Scientist: The target is the AB hydrolase-1 domain-containing protein from Candidatus Roizmanbacteria, and the binder is a 92-residue minibinder. Here are the two chains.
Target sequence: MDIKFKEVNGVKIAYKDVGNGQPLFCLPPYPSSSTAFVPCIKYSIRRKAKIRFIALDLPGFGGYSSLPKDNFTLEEFIKTIEDFILSFKF
Starting binder sequence: GADEIEKELLDKLDKLEKESKDPKEKKKIKKLKKKAKKFFKRYKKEKKIKKEDAEPIGAYLAFRAIDNGNPLTPEQREIANAGGFFAIAAPN

Computed backbone of the complex, before any changes:
Amino acid sequence: MDIKFKEVNGVKIAYKDVGNGQPLFCLPPYPSSSTAFVPCIKYSIRRKAKIRFIALDLPGFGGYSSLPKDNFTLEEFIKTIEDFILSFKF
Amino acid sequence: GADEIEKELLDKLDKLEKESKDPKEKKKIKKLKKKAKKFFKRYKKEKKIKKEDAEPIGAYLAFRAIDNGNPLTPEQREIANAGGFFAIAAPN
């Protein structure tokens, strides 16, 4: 699956965008990256589910998403993720 | 602020724990509550987000999306539950 990038609030967010159907933004649990969703996506495809998976690396995690500064606040972290989601047109 | 986020998350988790009738689900909720309390205690002192904080932050984001009128479809919920991750449906 190809890694895509989108810049939001000065943060470069890495993500995967796979499948067709209702968009679902997948938030990786510790300690994983968006790669952790690959088995779930494959399972969904075998079941012919109509789900578009948008699986992101959280800011500063997953190896490909950036942090703009060392003291990134919790509020900034949350807003960046929310703004990433809102940046998609549906 | 961080205090408000903590209160919202822990109140939601307390409610879910009380309402759950599945011992496995209760155990998962208790574990998540412990992770959340540990995160906020450390965050207030150090103002740092670590990799292990992704789960309580993801939970907060998912609950907030639902409270704002953006619930998962039944199919999306089944997949997220099976995969053991938090997810957000596209906003309307």
């Amino acid at each position: 699956m190809d890694i895509k990038f989108k810049e939001v609030n000065g943060v470069k967010i890495a993500y995967k965008d796979v499948g067709n159907g209702q968009p679902l933004f997948c938030l990786p649990p510790y300690p994983s990256s968006s790669t952790a969703f690959v088995p779930c996506i494959k399972y969904s495809i075998r079941r012919k589910a109509k789900i578009r998976f948008i699986a992101l690396d959280l800011p500063g995690f997953g190896g490909y998403s950036s942090l703009p500064k060392d003291n990134f606040t919790l509020e900034e972290f949350i807003k960046t993720i929310e703004d990433f989601i809102l940046s998609f047109k549906f | 602020g961080a205090d408000e986020i903590e209160k919202e998350l822990l109140d939601k988790l307390d409610k879910l724990e009380k309402e759950s009738k599945d011992p496995k689900e209760k155990k998962k909720i208790k574990k998540l509550k412990k992770k959340a309390k540990k995160f906020f205690k450390r965050y207030k002192k150090e103002k740092k987000i670590k990799k292990e904080d992704a789960e309580p932050i993801g939970a907060y984001l998912a609950f907030r999306a639902i409270d704002n009128g953006n619930p998962l479809t039944p199919e999306q919920r089944e997949i997220a539950n099976a995969g053991g991750f938090f997810a957000i449906a596209a906003p309307n």
How does this design sit on the target?

Colleague: Mostly through greasy contacts. On the binder, I5, F39, F40 and Y43 from the first two helices gather around the target's L74. Helix 3 follows the same target helix: I57 packs on L74 and F77, L61 reaches L27, I78, I81 and E82, and R64 forms a salt bridge with E82. In helix 4, Q76 uses its side chain to hydrogen-bond the backbone of P23. The C-terminal stretch pairs backbone to backbone with the target's P23, F25 and L27, while F85 packs on C26, F37 and C40. Bear in mind that these structures come from a model and the binding effects are predicted by scoring them; nothing here is measured.

Scientist: How should the A54I + L61I variant be ranked against this starting design in binding the target?

Colleague: About level with it, by prediction, so the starting design stays the running best. A54, in a loop, only grazes the target's P28, Y30 and L58; I54 packs on P29, L58 and F61. In helix 3, I61 keeps L27, I78 and I81 but loses its packing on E82. The new loop contacts may offset small losses elsewhere, since both substitutions keep the surface greasy.

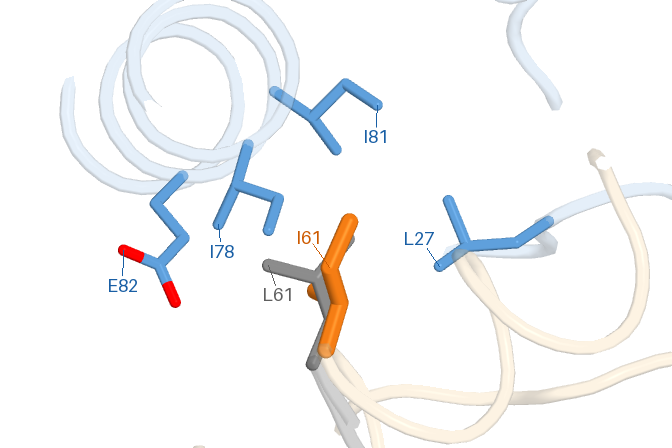
Close-up of L61I, with the old side chain in gray, the new one in orange and the target's L27, I78, I81 and E82 in blue. Each close-up shows one of several predicted models, with close polar atoms joined by dashes; the text follows the consensus of the predictions, so the two can differ.

Scientist: What happens to binding if we go with G1S + E78D?

Colleague: Nothing much; it's predicted to be roughly unchanged, and the running best stays as it was. Residue 1, at the binder's N-terminus, lightly touches the target's E75 as glycine or serine. E78, in helix 4, has a salt bridge with the target's R47 that D78 doesn't hold. Aspartate keeps the charge but is shorter, which may be why. Losing that bridge carries no visible predicted cost in this pair.

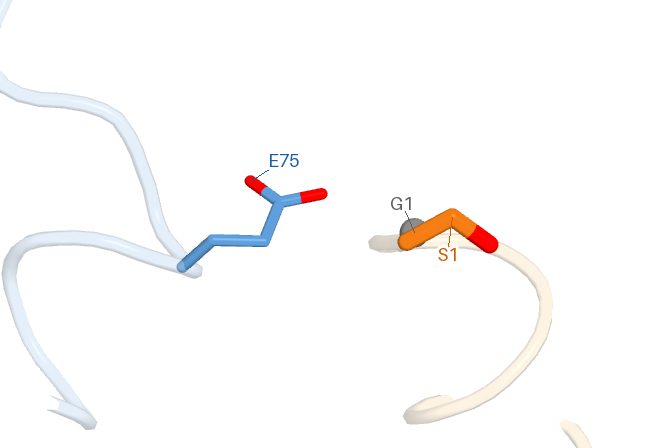
Close-up of G1S beside the target's E75.

Scientist: Does E52D + A87V tend to improve or spoil binding?

Colleague: It tends to spoil it, according to the predictions, so neither substitution is kept. E52, in a loop, packs on the target's Y30, while D52 merely grazes it; the shorter side chain probably reaches less far. K51 next door loses its packing on Y30 too. In the C-terminal strand, V87 keeps A87's contact with L24 and adds C26, so the contacts at that position don't account for the drop.

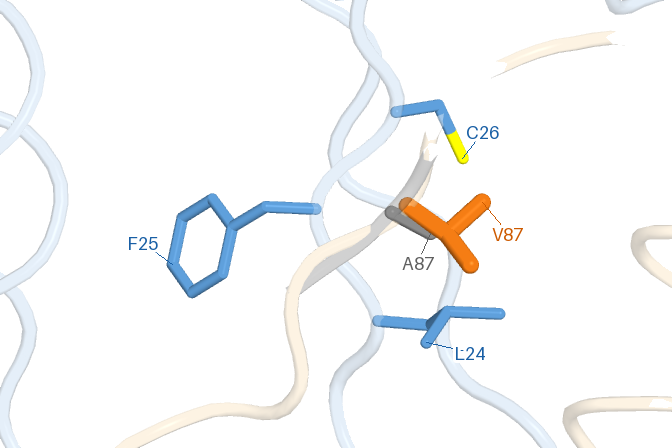
Close-up of A87V with the target's L24, F25 and C26.

Scientist: Does K15E + G58N compromise binding relative to the running best?

Colleague: No, it's a predicted improvement, and this variant becomes the running best. K15, in helix 1, has no steady contact with the target, and neither does E15. G58, at the helix 3 end near the target's L27, barely meets it. N58 packs on L27 and its side chain hydrogen-bonds the backbone of P28. A polar side chain where there was none plausibly helps, though the two substitutions aren't separated.

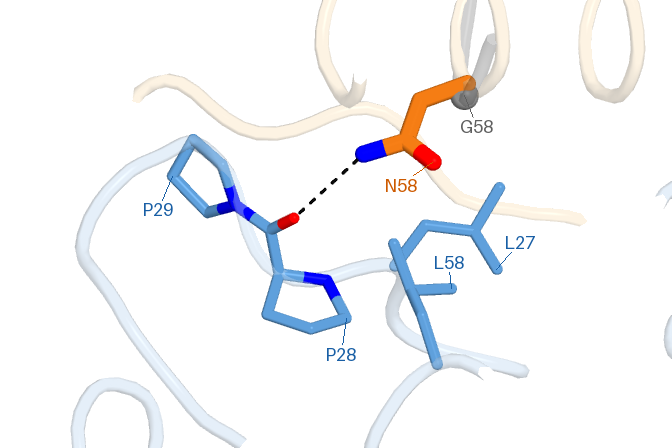
Close-up of G58N with the target's L27, P28, P29 and L58.

Scientist: So E15 and N58 carry forward. Should Y43F + Q76F be considered a downgrade from that design?

Colleague: Yes, a large one, by prediction; the running best is unchanged. Y43, in helix 2, packs on the target's L74 and hydrogen-bonds its backbone through the side chain. Q76 does the same to the backbone of Q22 and P23 while packing on L24 and I51. Phenylalanine can't make either hydrogen bond, which may explain the fall. The model doesn't settle on a trustworthy pose, so the new contacts can't be read.

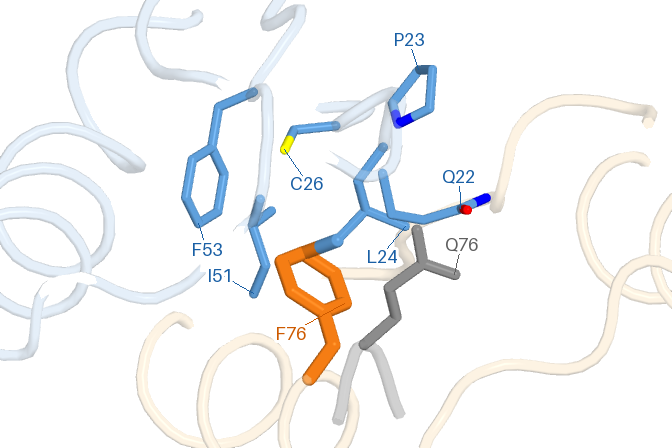
Close-up of Q76F with the target's Q22, P23, L24, C26, I51 and F53.

Scientist: Compare the L72E + E78G variant with the running best: which is expected to bind more tightly?

Colleague: The running best; the variant is predicted to be plainly weaker and is dropped. L72, in the loop before helix 4, lightly touches the target's L24, and so does E72. A charge beside a greasy leucine is a poor match, which could contribute. Residue 78 has no steady target contact either before or after, so the contacts themselves say little.

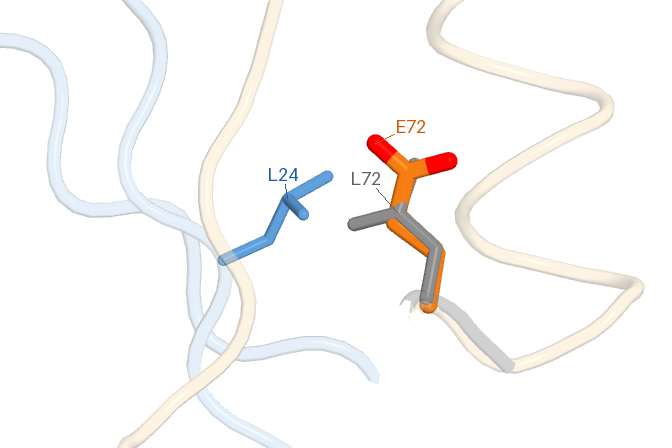
Close-up of L72E beside the target's L24.

Scientist: How should E52M + A54I rank against the running best?

Colleague: Above it, by prediction, so M52 and I54 join E15 and N58 in the new running best. E52 packs on the target's Y30; M52 touches Y30 and F61 only lightly. A54's faint contacts give way to I54 packing on L58 and F61. Greasy side chains plausibly suit this greasy patch better. A54I came out level when paired with L61I, so the gain can't be assigned to it alone.

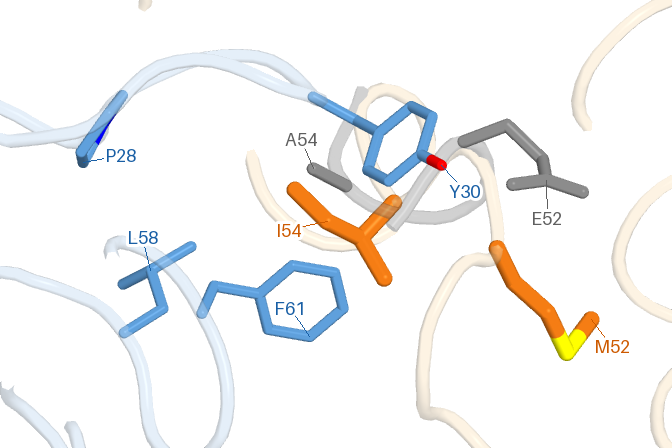
Close-up of E52M and A54I with the target's P28, Y30, L58 and F61.

Scientist: And what happens to binding if we go with G1Y + I54W?

Colleague: It gets much weaker in the predictions, and the running best stands. Y1 packs on the target's E75, where G1 only brushes it. W54 packs on P29, Y30 and F61 but gives up L58. Meanwhile A2 loses its backbone hydrogen bond to E75, I5 its packing on I78, and L61 its packing on E82. The larger side chains may disturb the fit nearby, but the pair doesn't show which one is responsible.

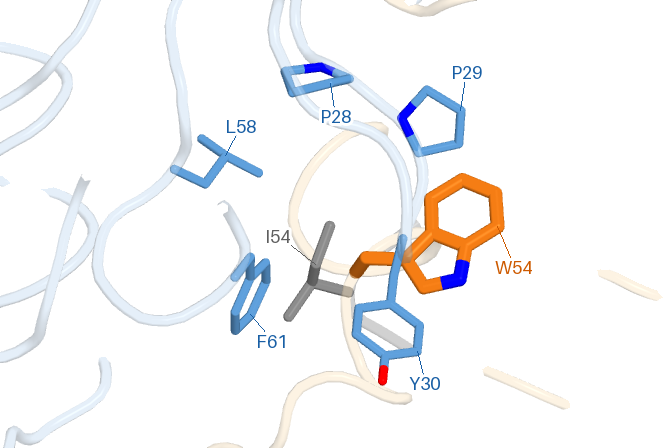
Close-up of I54W with the target's P28, P29, Y30, L58 and F61.

Scientist: Does L61Q + F85W tend to improve binding or spoil it?

Colleague: It tends to spoil it badly, as modelled, so both original residues remain. L61 packs on the target's L27, I78, I81 and E82 from helix 3; F85 packs on C26, F37 and C40 from a loop. Glutamine is polar in a mostly greasy spot, and tryptophan is bulkier than phenylalanine, so either could hurt. No reliable pose emerges to show what replaces those contacts.

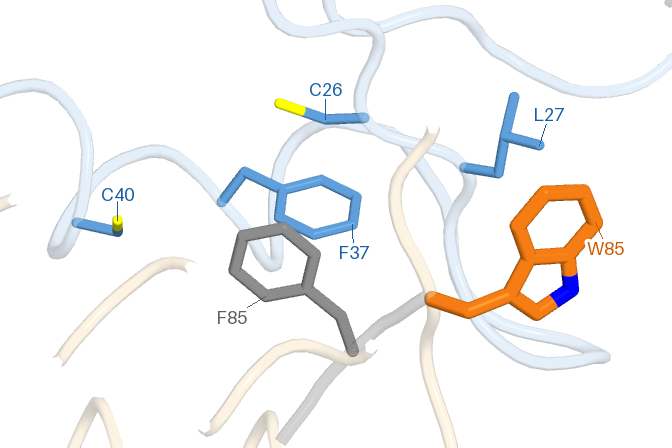
Close-up of F85W with the target's C26, L27, F37 and C40.

Scientist: Does K51Y + Q76W compromise binding?

Colleague: Yes, it's predicted to be plainly weaker, and the running best holds. Residue 51's backbone hydrogen bond to the target's Y30 survives the change to tyrosine. W76 packs on Q22, L24 and I51, but the hydrogen bonds Q76 makes to the backbone of Q22 and P23 are gone. That loss is a likely contributor. Nearby, the binder's E75 also loses its packing on A49 and I51.

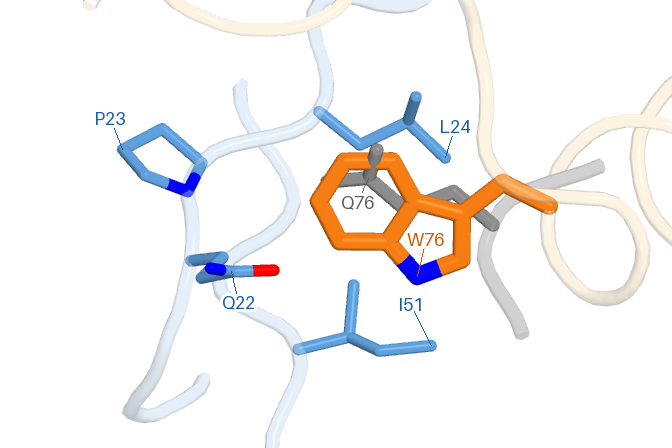
Close-up of Q76W with the target's Q22, P23, L24 and I51.

Scientist: Would R64G + Q76W be a downgrade from the running best?

Colleague: Yes, a severe one on the predictions, and it isn't adopted. R64 holds a salt bridge with the target's E82 from helix 3; G64 has no side chain to make it and no steady contact. W76 packs on L24, I51 and F53, again without Q76's hydrogen bonds. Losing both polar links probably matters, though their shares can't be separated.

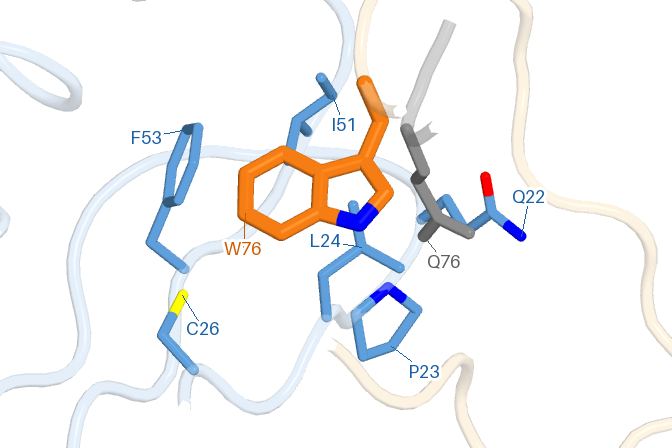
Close-up of Q76W with the target's Q22, P23, L24, C26, I51 and F53.

Scientist: Between D53V + A90I and the running best, which should bind the target more tightly?

Colleague: The running best, by a wide predicted margin, so it stays. D53, in a loop, only skims the target's Y30. A90, near the C-terminus, pairs backbone to backbone with P23 and packs on P23 and F90. Isoleucine is bulkier than alanine and may crowd that spot, but the variant's pose is too unsure to check.

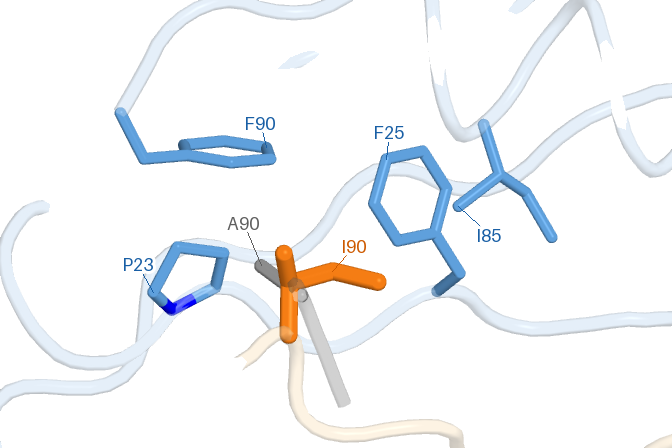
Close-up of A90I with the target's P23, F25, I85 and F90.

Scientist: How does F86N + A87Y rank against the running best?

Colleague: Below it, plainly, by prediction; F86 and A87 stay. Locally the contacts look richer. N86 keeps the backbone pairing with the target's L27, adds a side-chain hydrogen bond to that residue's backbone, and packs on it. Y87 keeps L24 and adds C26 and F37. Elsewhere, I49 loses F61 and I79 loses I51 and F53. Those losses may outweigh the gains, but the contacts don't settle it.

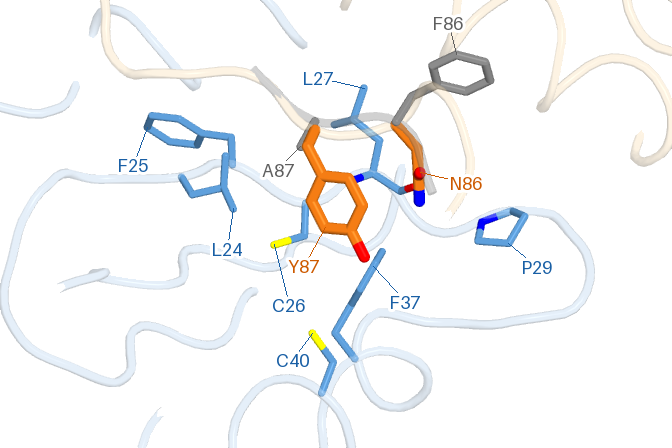
Close-up of F86N and A87Y with the target's L24, F25, C26, L27, P29, F37 and C40.

Scientist: What happens to binding with F85Q + P91L?

Colleague: It becomes much weaker in the predictions, so the running best is untouched. F85's packing on the target's C26, F37 and C40 disappears, and Q85 finds no steady partner. P91, near the C-terminus, packs on I85 and L86; L91 doesn't. A polar side chain probably suits the F85 site poorly, but leucine is greasy, so polarity can't explain the loss at 91.

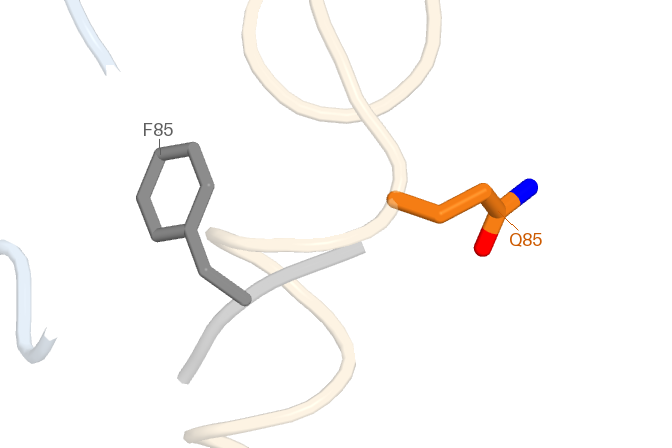
Close-up of F85Q, with the old binder laid onto the new pose and no target residue near enough to be drawn.

Scientist: I'd like to know whether L61A + E75I tends to improve or spoil binding.

Colleague: It tends to spoil it heavily, by prediction, and isn't carried forward. A61 still packs on the target's I78, I81 and E82 but loses L27, consistent with a smaller side chain filling less space. In helix 4, the binder's E75 packs on A49 and I51; I75 keeps only A49. N58's hydrogen bond to the backbone of P28 is lost as well.

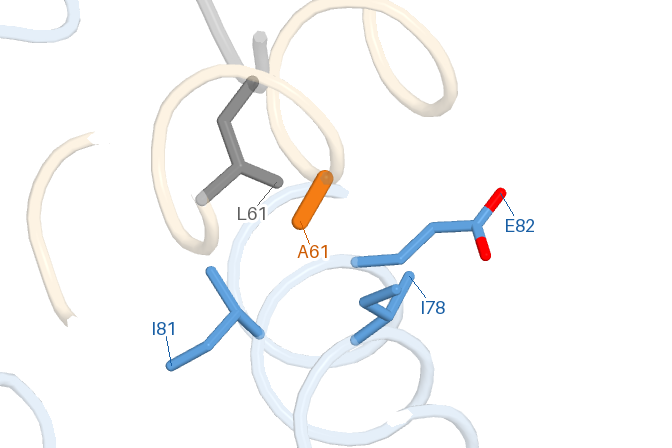
Close-up of L61A, with the old binder laid onto the new pose and the target's I78, I81 and E82 drawn.

Scientist: Does I57F + L61D compromise binding relative to the running best?

Colleague: Yes, very strongly in the predictions, so I57 and L61 remain. Both sit in helix 3: I57 packs on the target's L74, F77 and I78, and L61 on L27, I78, I81 and E82. Aspartate would put a negative charge among greasy residues and near the like-charged E82, a plausible reason for the drop. The modelled pose is too uncertain to say where either new side chain goes.

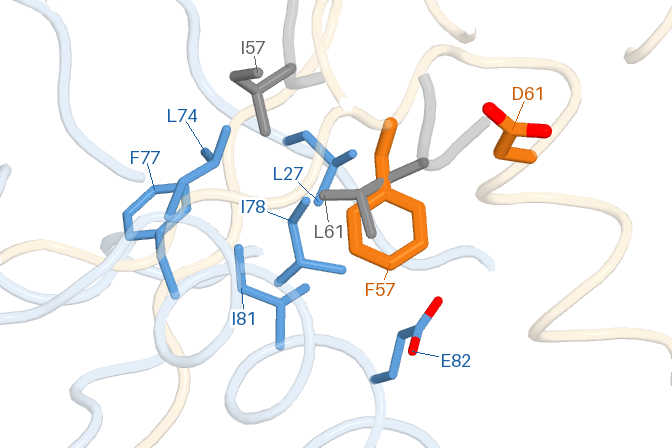
Close-up of I57F and L61D, with the variant laid onto the earlier design's pose and the target's L27, L74, F77, I78, I81 and E82 drawn.

Scientist: Should F85K + F86A be considered a downgrade?

Colleague: Yes, a steep one by prediction, and the running best keeps both phenylalanines. K85 still packs on the target's F37 and picks up P29 and A36, but loses C26 and C40. A86 keeps the backbone pairing with L27. A charged side chain probably fits the F85 site less well than an aromatic one, though the loss of F86's bulk can't be ruled out.

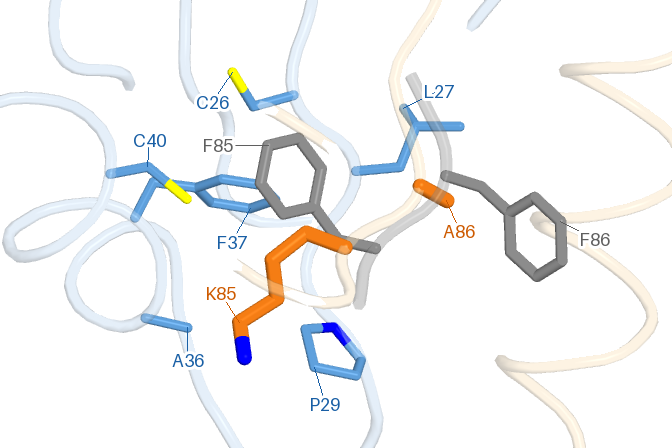
Close-up of F85K and F86A with the target's C26, L27, P29, A36, F37 and C40.

Scientist: Compare L61K + E75Q with the running best: which is predicted to bind better?

Colleague: The running best, by a large margin, so it stands. L61's broad packing on the target's L27, I78, I81 and E82 is at stake, along with the binder E75's contacts with A49 and I51. Lysine could in principle attract E82, but its charge is a poor match for the three greasy residues. The model offers no dependable pose, so the actual contacts remain unknown.

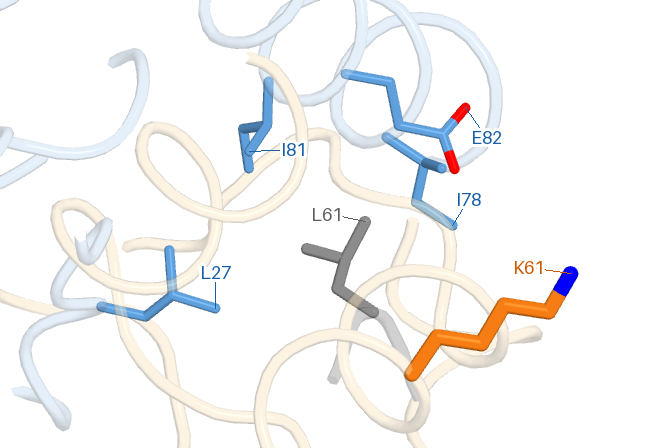
Close-up of L61K, with the variant laid onto the earlier design's pose and the target's L27, I78, I81 and E82 drawn.

Scientist: How should F86L + A89Y be ranked?

Colleague: Far below the running best, by prediction, so it's set aside. L86 keeps the backbone pairing with the target's L27, and Y89 brushes P23, L24 and F25 where A89 brushes only the first two. The recorded losses lie elsewhere: I49 from F61, the binder's E75 from I51, and Q76's hydrogen bond to the backbone of Q22. Why these two substitutions would cause that isn't clear from the contacts.

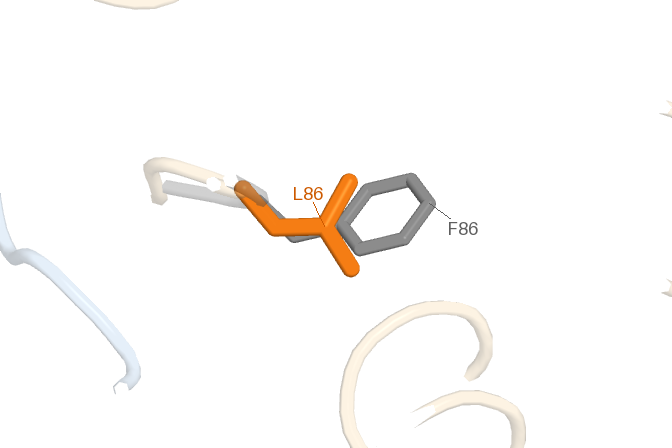
Close-up of F86L, with no target residue near enough to be drawn.

Scientist: Which design is the overall best, then?

Colleague: The one carrying K15E, G58N, E52M and A54I, predicted to bind far better than the starting design.
Final binder sequence: GADEIEKELLDKLDELEKESKDPKEKKKIKKLKKKAKKFFKRYKKEKKIKKMDIEPINAYLAFRAIDNGNPLTPEQREIANAGGFFAIAAPN

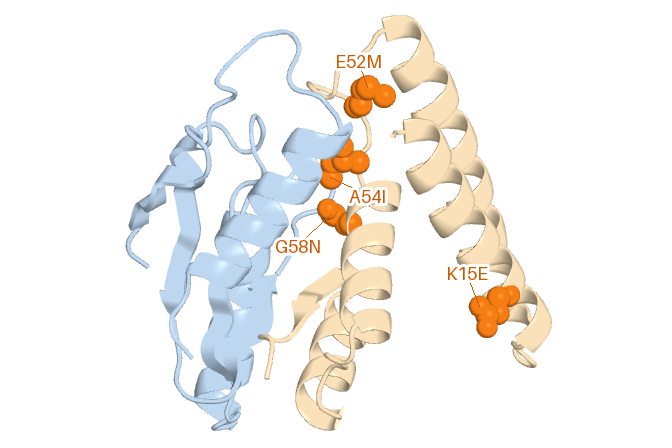
The whole final complex, with the target in pale blue, the binder in pale orange and the side chains that differ from the start as orange spheres.

Scientist: What does this target want from a binder?

Colleague: The predictions favor a greasy core with a few well-placed polar links. Position 61 wants a sizeable greasy side chain against the target's L27, I78 and I81: isoleucine is tolerated in its pair, while every variant with alanine, glutamine, aspartate or lysine there falls far behind. Position 85 favors phenylalanine near C26, F37 and C40; tryptophan, glutamine and lysine all appear in much weaker variants.

Q76 is worth keeping for its side-chain hydrogen bonds to the backbone of Q22 and P23, since neither phenylalanine nor tryptophan replaces it successfully. Y43 and R64 also look worth keeping for their polar links to L74 and E82, on thinner evidence. Near L58 and F61, isoleucine at 54 with methionine at 52 is favored, while tryptophan at 54 appears in a much weaker variant. Asparagine at 58 is favored beside L27 and P28.

Along the C-terminal stretch, keep the backbone pairing, but don't rely on it alone: every change tried at 86 or 87 comes out weaker even where the pairing persists. Avoid polar or charged replacements at 61 and 85, and be wary of added bulk at 54 and 90. Nearly all of this comes from paired substitutions, so the share owed to any single residue remains uncertain.